# Editing a minibinder against a Knr4/Smi1-like domain

The binder covered a largely acidic surface of a Knr4/Smi1-like domain-containing protein from Actinomycetes. On this surface, a target helix presented valine and phenylalanine side chains among aspartates and glutamates, with loops and a strand nearby.

Target sequence: MAEERSGRLAAIRSKLDLLKRVEAEHGFGVIIEEPRELEPVPGLPAGVTEVFGLFHRLGGDYFRFQQPPELAGRQAWADRHIDPHCPLGNPLHIGCERYGAPEDIECGSGIYLDLQGGDVYFCDGDDYVFAYEHVDVEEVETTELASDIVTFFDFHVLGEGYPQLVASVIGGHAVNRRKRRRRHRDSWMRLLEMGGLASAETWEKVAGQDADGTSAAEGHASRQGTPSLSP

Starting design, a helical minibinder of 83 residues: MKTLKEIVKEVIRDILRDYGLEEKIEEGIRVADKQLEKKRDLYLKLYEKHIDDEEKLKDILLGIFAFHLVKEGIIEYEAYASR

Computed backbone of the complex, before any changes:
Amino acid sequence: MAEERSGRLAAIRSKLDLLKRVEAEHGFGVIIEEPRELEPVPGLPAGVTEVFGLFHRLGGDYFRFQQPPELAGRQAWADRHIDPHCPLGNPLHIGCERYGAPEDIECGSGIYLDLQGGDVYFCDGDDYVFAYEHVDVEEVETTELASDIVTFFDFHVLGEGYPQLVASVIGGHAVNRRKRRRRHRDSWMRLLEMGGLASAETWEKVAGQDADGTSAAEGHASRQGTPSLSP
Amino acid sequence: MKTLKEIVKEVIRDILRDYGLEEKIEEGIRVADKQLEKKRDLYLKLYEKHIDDEEKLKDILLGIFAFHLVKEGIIEYEAYASR
């Protein structure tokens, strides 16, 4: 467990170093920012401090992931907002769906870390609004993306799990965008492909699954939750 | 008192007119109808919670449906993001 985690953390570091060089050479327009200082705080799931010690922000057209401001130090942690009625149990907000949005624009679905179990999951943007308005929180749906944060970044953000991550959080239409709009592929996927960390073949396979009507329930192209993102 | 469907149609028209996309209003209403049916009970409870404050309800629904219109490709993400 600890040795396996350390190996995956080293892999994440190597992948980020590679991708910084790829972005410098190709200019896809992604963000990979150097880590900011952070201080270990009590009660974090395994790997959280280490992962956010490797970058401050990263992402492309579809997602943004960022060191939570609560992790800046013990005072920030102590002063963090705790809503005793939070329907999600006051998770750590580690990223969001951006779908090409500028940094200062509020985004759709949030990506959260559960502080008790250590899972990474997303919550549909509508369901988040319903939960915040205290409307029938028992029907608010969340979907697990990974069992831990190290796996989430190593496999799903920085590896072959990325196309499925796009399909699960944003929707199948984002993988098959060419059918609708003749758009270029997601800048983060272009970065991963150029770096050899994810393949166009995997992207096309996920797009083919959406075309066969296996879409999750995200709009007019209904899509079921993606089993490959949840062990 | 306006129905939830009437309010949502107004919201969709307001969003799309603000983007200069009046020709897409019928498509946008179809998108909204699907989303309302998918989560009908939750939208009705939201409506009932704000029955005395239509303006607040419209603000909430505007945020929800502007993003759905983007996800469905009716509004270009770059145009939405520039707002």

All structures described here, and all gains, losses and neutral effects on binding, were computed rather than measured. Each trial edited the best design so far, called the incumbent, and was compared with it.

## The target helix and its flanking surface

In trial 1, K39Y, H68S and E72H were predicted to impair binding severely. In the incumbent, binder loop residue Lys39 formed salt bridges with target Asp124 and Asp127 and lay against target Phe130. On binder helix 4, His68 hydrogen-bonded to target Asp126, while Glu72 only grazed target Arg180. The variant could not be placed reliably, possibly because tyrosine lacked the positive charge and serine the reach to engage the aspartates.

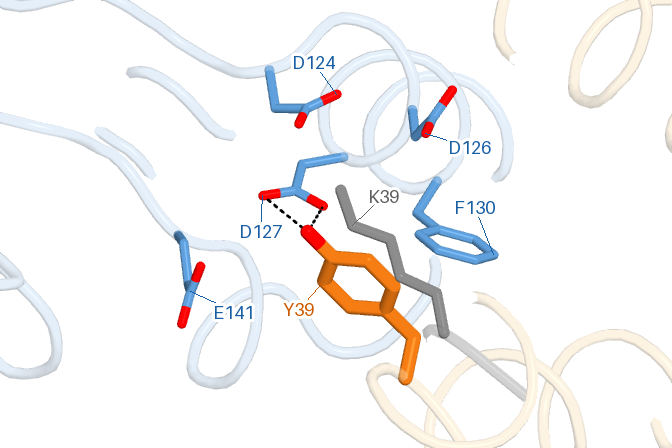
The K39Y edit, with the old side chain in gray, the new one in orange, and target residues including Asp124, Asp127 and Phe130 in blue. Here and below, any dashes link polar atoms that lie close in one sampled model; some don't hold up in repeat predictions, and the text doesn't count them.

Following Y43R and K45H in trial 2, predicted binding was greatly reduced. Both positions lay on binder helix 3, where Tyr43 had hydrogen-bonded to target Asp126 and rested on Phe130, and Lys45 had touched target Val135 and paired with Asp136. No dependable complex emerged. Arginine may have replaced the aromatic ring poorly, and the shorter, mostly neutral histidine was unlikely to preserve the salt bridge.

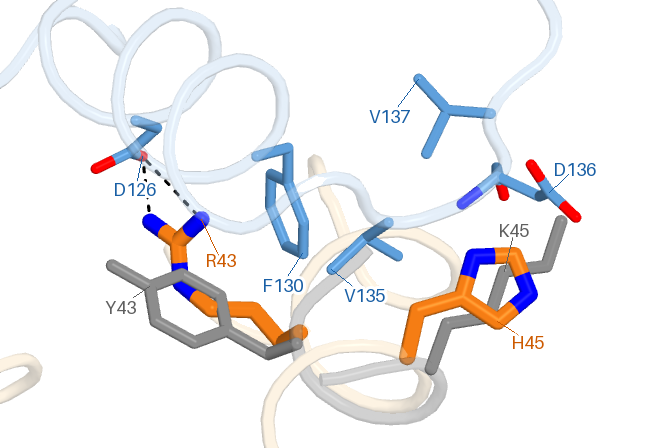
Y43R and K45H with target Asp126, Phe130, Val135 and Asp136.

According to the structural model, K38Y, I60T and F67Y in trial 3 decreased binding. Lys38, on binder helix 2, had no persistent partner. On helix 4, Ile60 had leaned on target Glu133, and Phe67 on target Glu97 and Gly108. Hydroxyl groups at these packing positions might have been costly to bury, although the variant's placement was too uncertain to tell.

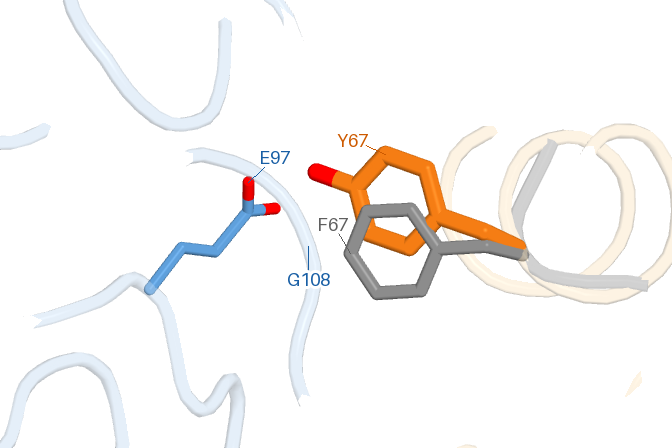
F67Y, overlaid on the incumbent's pose, with target Glu97 and Gly108.

Trial 4 tested Y43L, K71Y and E76D against the target: a large predicted impairment. Lys71, on binder helix 4, had formed a salt bridge with target Glu97 and hydrogen bonds with target Ile170 and His173. Binder loop residue Glu76 had made no lasting contact. Losing the lysine's charge, or the Tyr43 hydroxyl that reached target Asp126, could explain why the variant found no clear position.

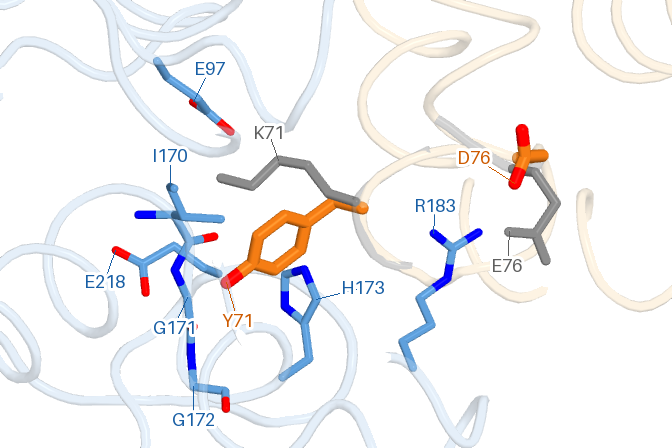
K71Y and E76D, overlaid on the incumbent's pose, with target residues including Glu97, Ile170 and His173.

What Q35Y and I64H did to predicted binding in trial 5 was reduce it sharply. Gln35, on binder helix 2, had hydrogen-bonded to target Asp126, and Ile64, on helix 4, had sat against target Val129. The new arrangement was unresolved. A polar imidazole plausibly suited the valine poorly, but the bulky tyrosine could also have been responsible.

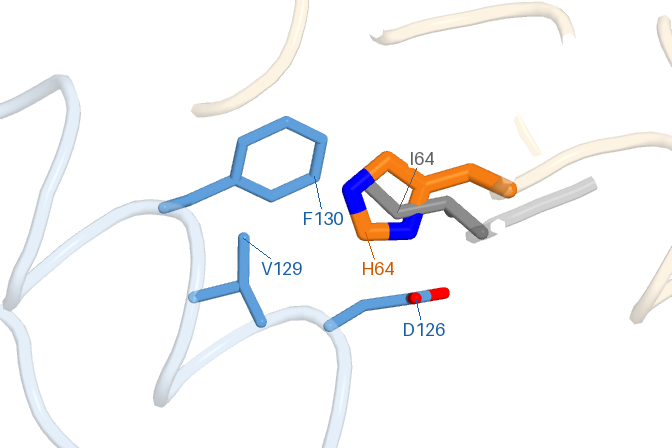
I64H with target Asp126, Val129 and Phe130.

In trial 6, H68N and Y80F were predicted to impair binding. Binder His68 had both packed against and hydrogen-bonded to target Asp126, whereas Tyr80, on helix 5, merely brushed target Ile105. Asparagine can donate a hydrogen bond but may have been too short here; no trustworthy pose was available to check this.

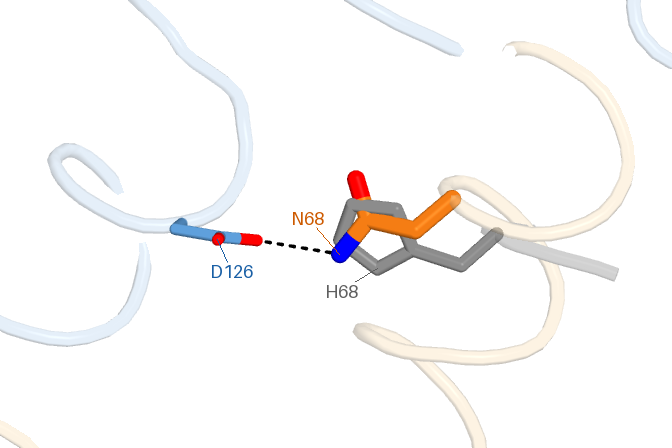
H68N with target Asp126.

Following F67P and Y77V in trial 7, modelled binding was essentially unaltered. Binder Pro67 met target Tyr99 instead of Glu97 and Gly108. On helix 5, Val77 gave up the tyrosine's contacts with target Arg98, Tyr99 and Gly100. Binder Lys71 shifted its packing from target Ile170 to Tyr99, and binder Tyr43 lost its hydrogen bond to target Asp126. The contacts did not readily explain why these losses, and a proline within a helix, were tolerated. The starting design remained the incumbent.

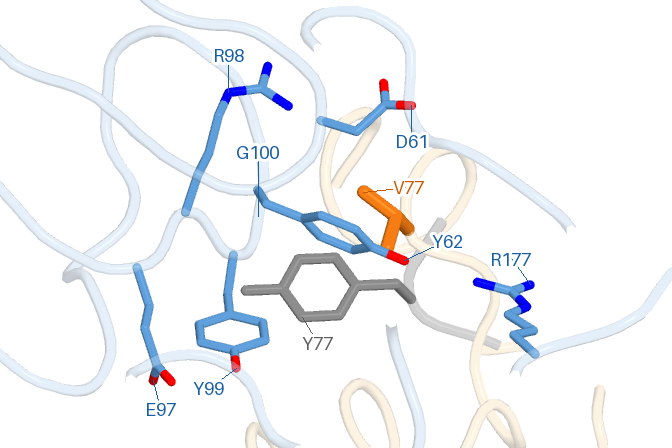
Y77V with target residues including Arg98, Tyr99 and Gly100.

## The acidic ends of the target helix

According to the structural model, K45Y and H50N in trial 8 strongly decreased binding. Binder helix 3 had engaged target Asp136 through the Lys45 salt bridge and target Glu133 through a His50 hydrogen bond. The variant had no well-defined binding mode, consistent with a need for charge or reach beside these carboxylates.

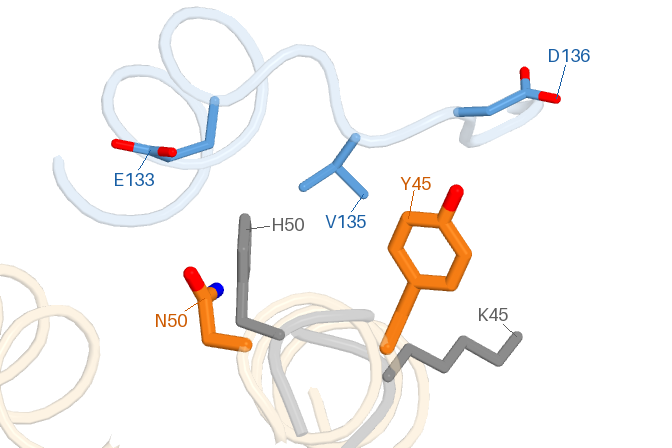
K45Y and H50N with target Glu133, Val135 and Asp136.

Trial 9 tested I60L, F67M and H68Y against the target: a predicted improvement. All lay on binder helix 4, and the pose shifted. Leu60 kept the contact with target Glu133 and added Val129, while Met67 lay against target Gly125 rather than Glu97 and Gly108. Tyr68 packed against and hydrogen-bonded to target Asp124 as well as Asp126, suggesting that the longer aromatic donor fitted this acidic patch.

Elsewhere, binder Lys39 gained a salt bridge with target Asp126, binder Tyr43 settled against that aspartate, and binder Leu46 reached target Val129. Binder Lys49 stopped packing against target Glu133. No edit could be credited alone, and all three were carried forward in the new incumbent.

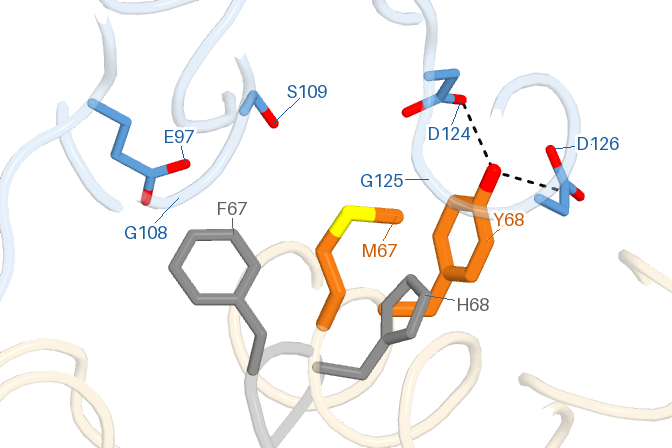
F67M and H68Y with target residues including Glu97, Asp124, Gly125 and Asp126.

What M67R and Y68H did to predicted binding in trial 10, relative to this incumbent, was reduce it. Binder Arg67 exchanged packing against target Gly125 for a salt bridge with Glu97 and a hydrogen bond to the Val169 backbone. The restored His68 held target Asp126 but not Asp124, and binder Lys39 and Tyr43 lost contacts with target Asp126. The new salt bridge apparently did not offset the thinner network around the aspartates.

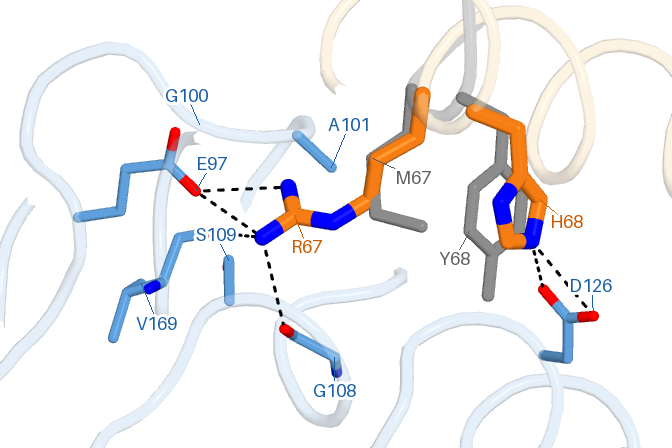
M67R and Y68H with target residues including Glu97, Asp126 and Val169.

## The hydrophobic patch and the interface rim

In trial 11, L46Y and A81E were computed to impair binding greatly. Leu46, on binder helix 3, had nestled among target Val129, Phe130, Glu133 and Val135. Ala81, on helix 5, had touched target Tyr99 and shared a backbone hydrogen bond with Gly100. No credible complex was obtained. Tyrosine may have overfilled the leucine's site, or glutamate may have been unwelcome near an acidic surface.

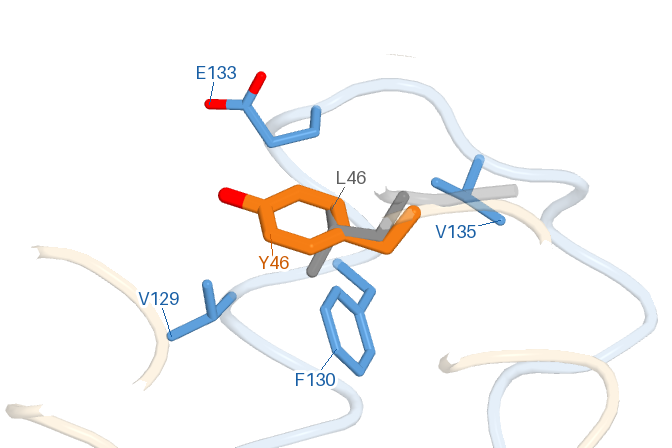
L46Y with target Val129, Phe130, Glu133 and Val135.

Following L42M, Y43A and K71R in trial 12, computed binding was much reduced. Binder Leu42 and Tyr43 had both covered target Phe130. Binder Lys71 had by then paired with target Asp124 and hydrogen-bonded to the Val169 backbone. The variant's orientation was uncertain. Alanine removed both the ring and the hydroxyl that bonded to target Asp126, making it a plausible cause, although the milder edits could have contributed.

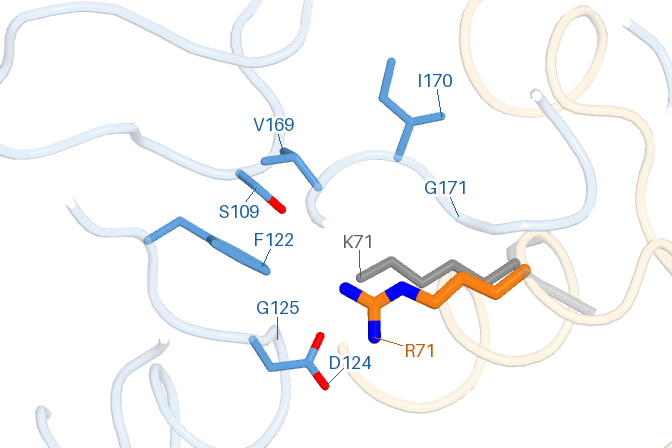
K71R, overlaid on the incumbent's pose, with target residues including Asp124, Val169 and Ile170.

According to the structural model, Y43M, K56V and E76N in trial 13 decreased binding steeply. Binder Tyr43 had bridged target Asp126 and Phe130, Lys56 on helix 4 had skimmed target Glu133, and binder Glu76 had formed a salt bridge with target Arg177. The variant lacked a reliable placement. Methionine offered hydrophobic bulk without a hydroxyl, and asparagine had no charge, so lost polar contacts may have mattered.

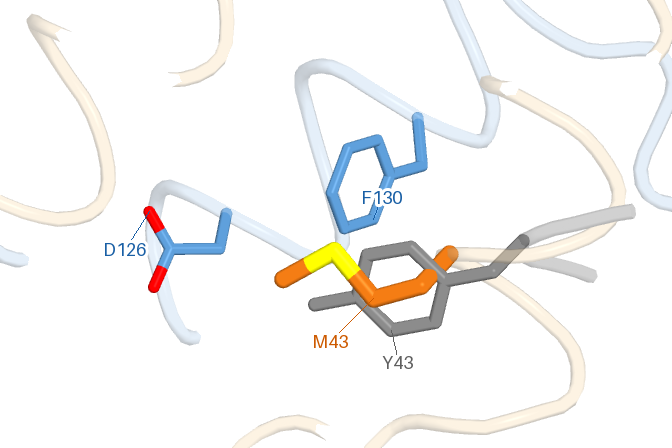
Y43M with target Asp126 and Phe130.

Trial 14 tested L46I, Y80F and A81L against the target: a large predicted impairment. Binder Ile46 retained target Phe130, Glu133 and Val135 but lost Val129, while Phe80 kept the tyrosine's contact with target Tyr99. Binder Leu81 lay against target Asp61 and Arg98, abandoning the alanine's packing against Tyr99 and backbone bond to Gly100. Since every new side chain was hydrophobic, shape and size seemed to matter beyond hydrophobicity alone.

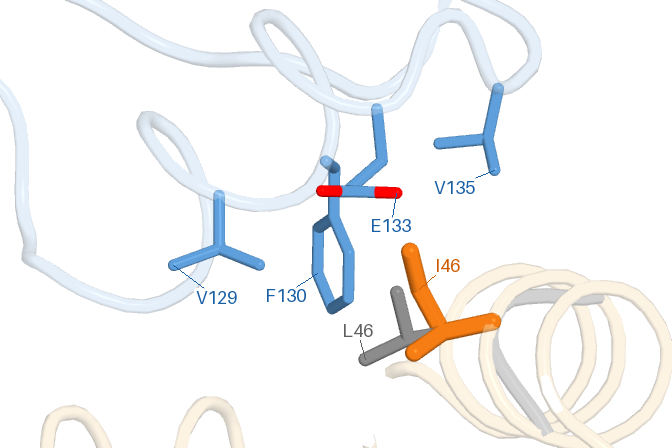
L46I, with the incumbent overlaid on the variant's pose, beside target Val129, Phe130, Glu133 and Val135.

What L42V, K45V and K56H did to predicted binding in trial 15 was reduce it greatly. Binder Val42 still met target Phe130, and His56, like the lysine, scarcely reached target Glu133. Binder Val45 kept target Val135 but lost Asp136 and its salt bridge. Binder Leu46 also parted from target Phe130, and binder Tyr68 from target Asp124. The short valines, which favor helices less, may have loosened the seating of helix 3.

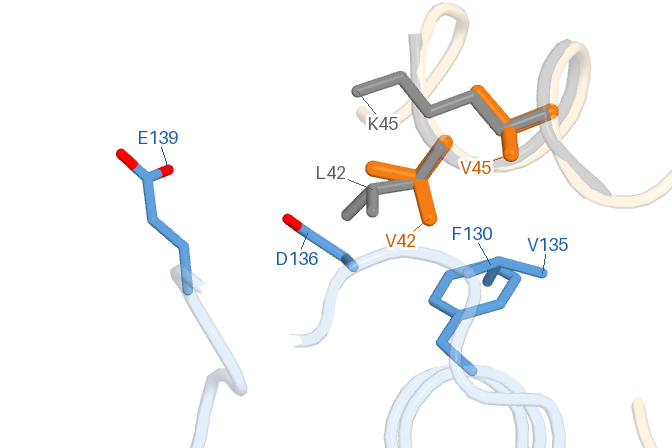
L42V and K45V with target Phe130, Val135, Asp136 and Glu139.

In trial 16, D41N and A79D were predicted to improve binding greatly. Neither binder position had made a stable target contact. On helix 3, Asn41 only grazed target Asp136, but removing a negative charge may have eased repulsion. On helix 5, Asp79 formed a salt bridge with target Arg180.

Binder Met67 also gained packing against target Ile170, while binder Lys71 and Tyr77 gained hydrogen bonds to the target's Ser168 backbone and Glu97, respectively. Binder Tyr68 lost its hold on target Asp124, suggesting that this contact was dispensable. Both edits were kept, and their contributions could not be separated.

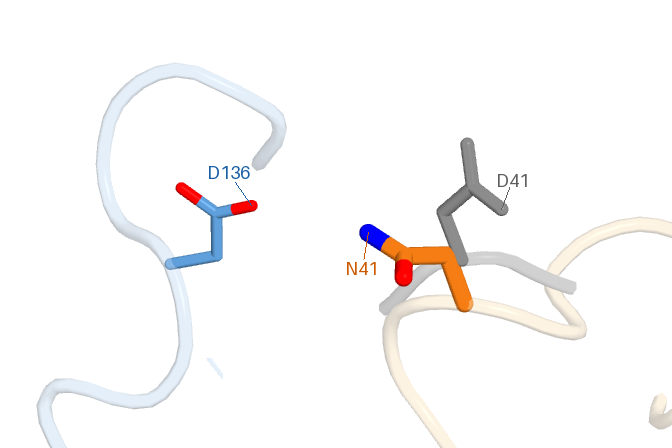
D41N with target Asp136.

## The interface as a whole

The best design came from trial 16 and carried D41N, I60L, F67M, H68Y and A79D. Its interface was modelled with confidence, and it was predicted to bind far better than the starting design.

Final sequence: MKTLKEIVKEVIRDILRDYGLEEKIEEGIRVADKQLEKKRNLYLKLYEKHIDDEEKLKDLLLGIFAMYLVKEGIIEYEDYASR

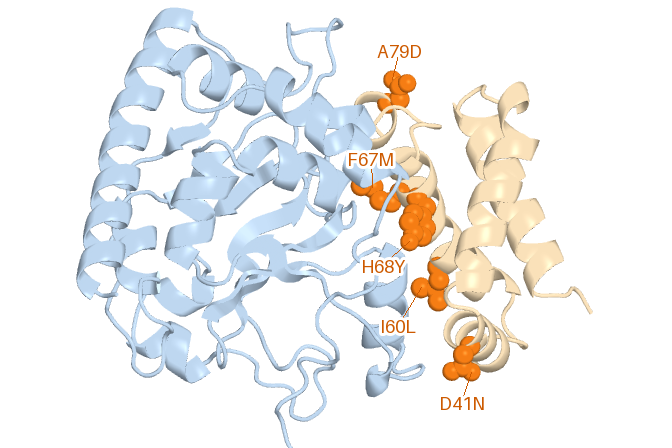
The whole final complex, with the target in pale blue, the binder in pale orange, and side chains that differ from the start as orange spheres.

The predictions favored closely fitted hydrophobic side chains over target Val129, Phe130 and Val135, supplied by binder Leu42, Leu46, Leu60 and Ile64. They also favored tyrosine at binder position 43, with its ring against target Phe130 and its hydroxyl on Asp126. Around this core, binder Lys39, Lys45, Lys49 and Lys71 paired with target carboxylates, and Gln35 and His50 supplied hydrogen bonds. Binder Tyr68 covered target Asp126, and binder Met67 covered target Ile170. At the basic rim the charge preference reversed, with binder Glu76, Glu78 and Asp79 meeting target Arg180 or Arg185.

Because edits always came in groups, these preferences remained inferences. The predictions argued against replacing binder Tyr43, reshaping Leu46, shrinking residue 68, enlarging Ala81, making positions 60 and 64 polar, or removing the lysine charges that faced the target's acidic residues.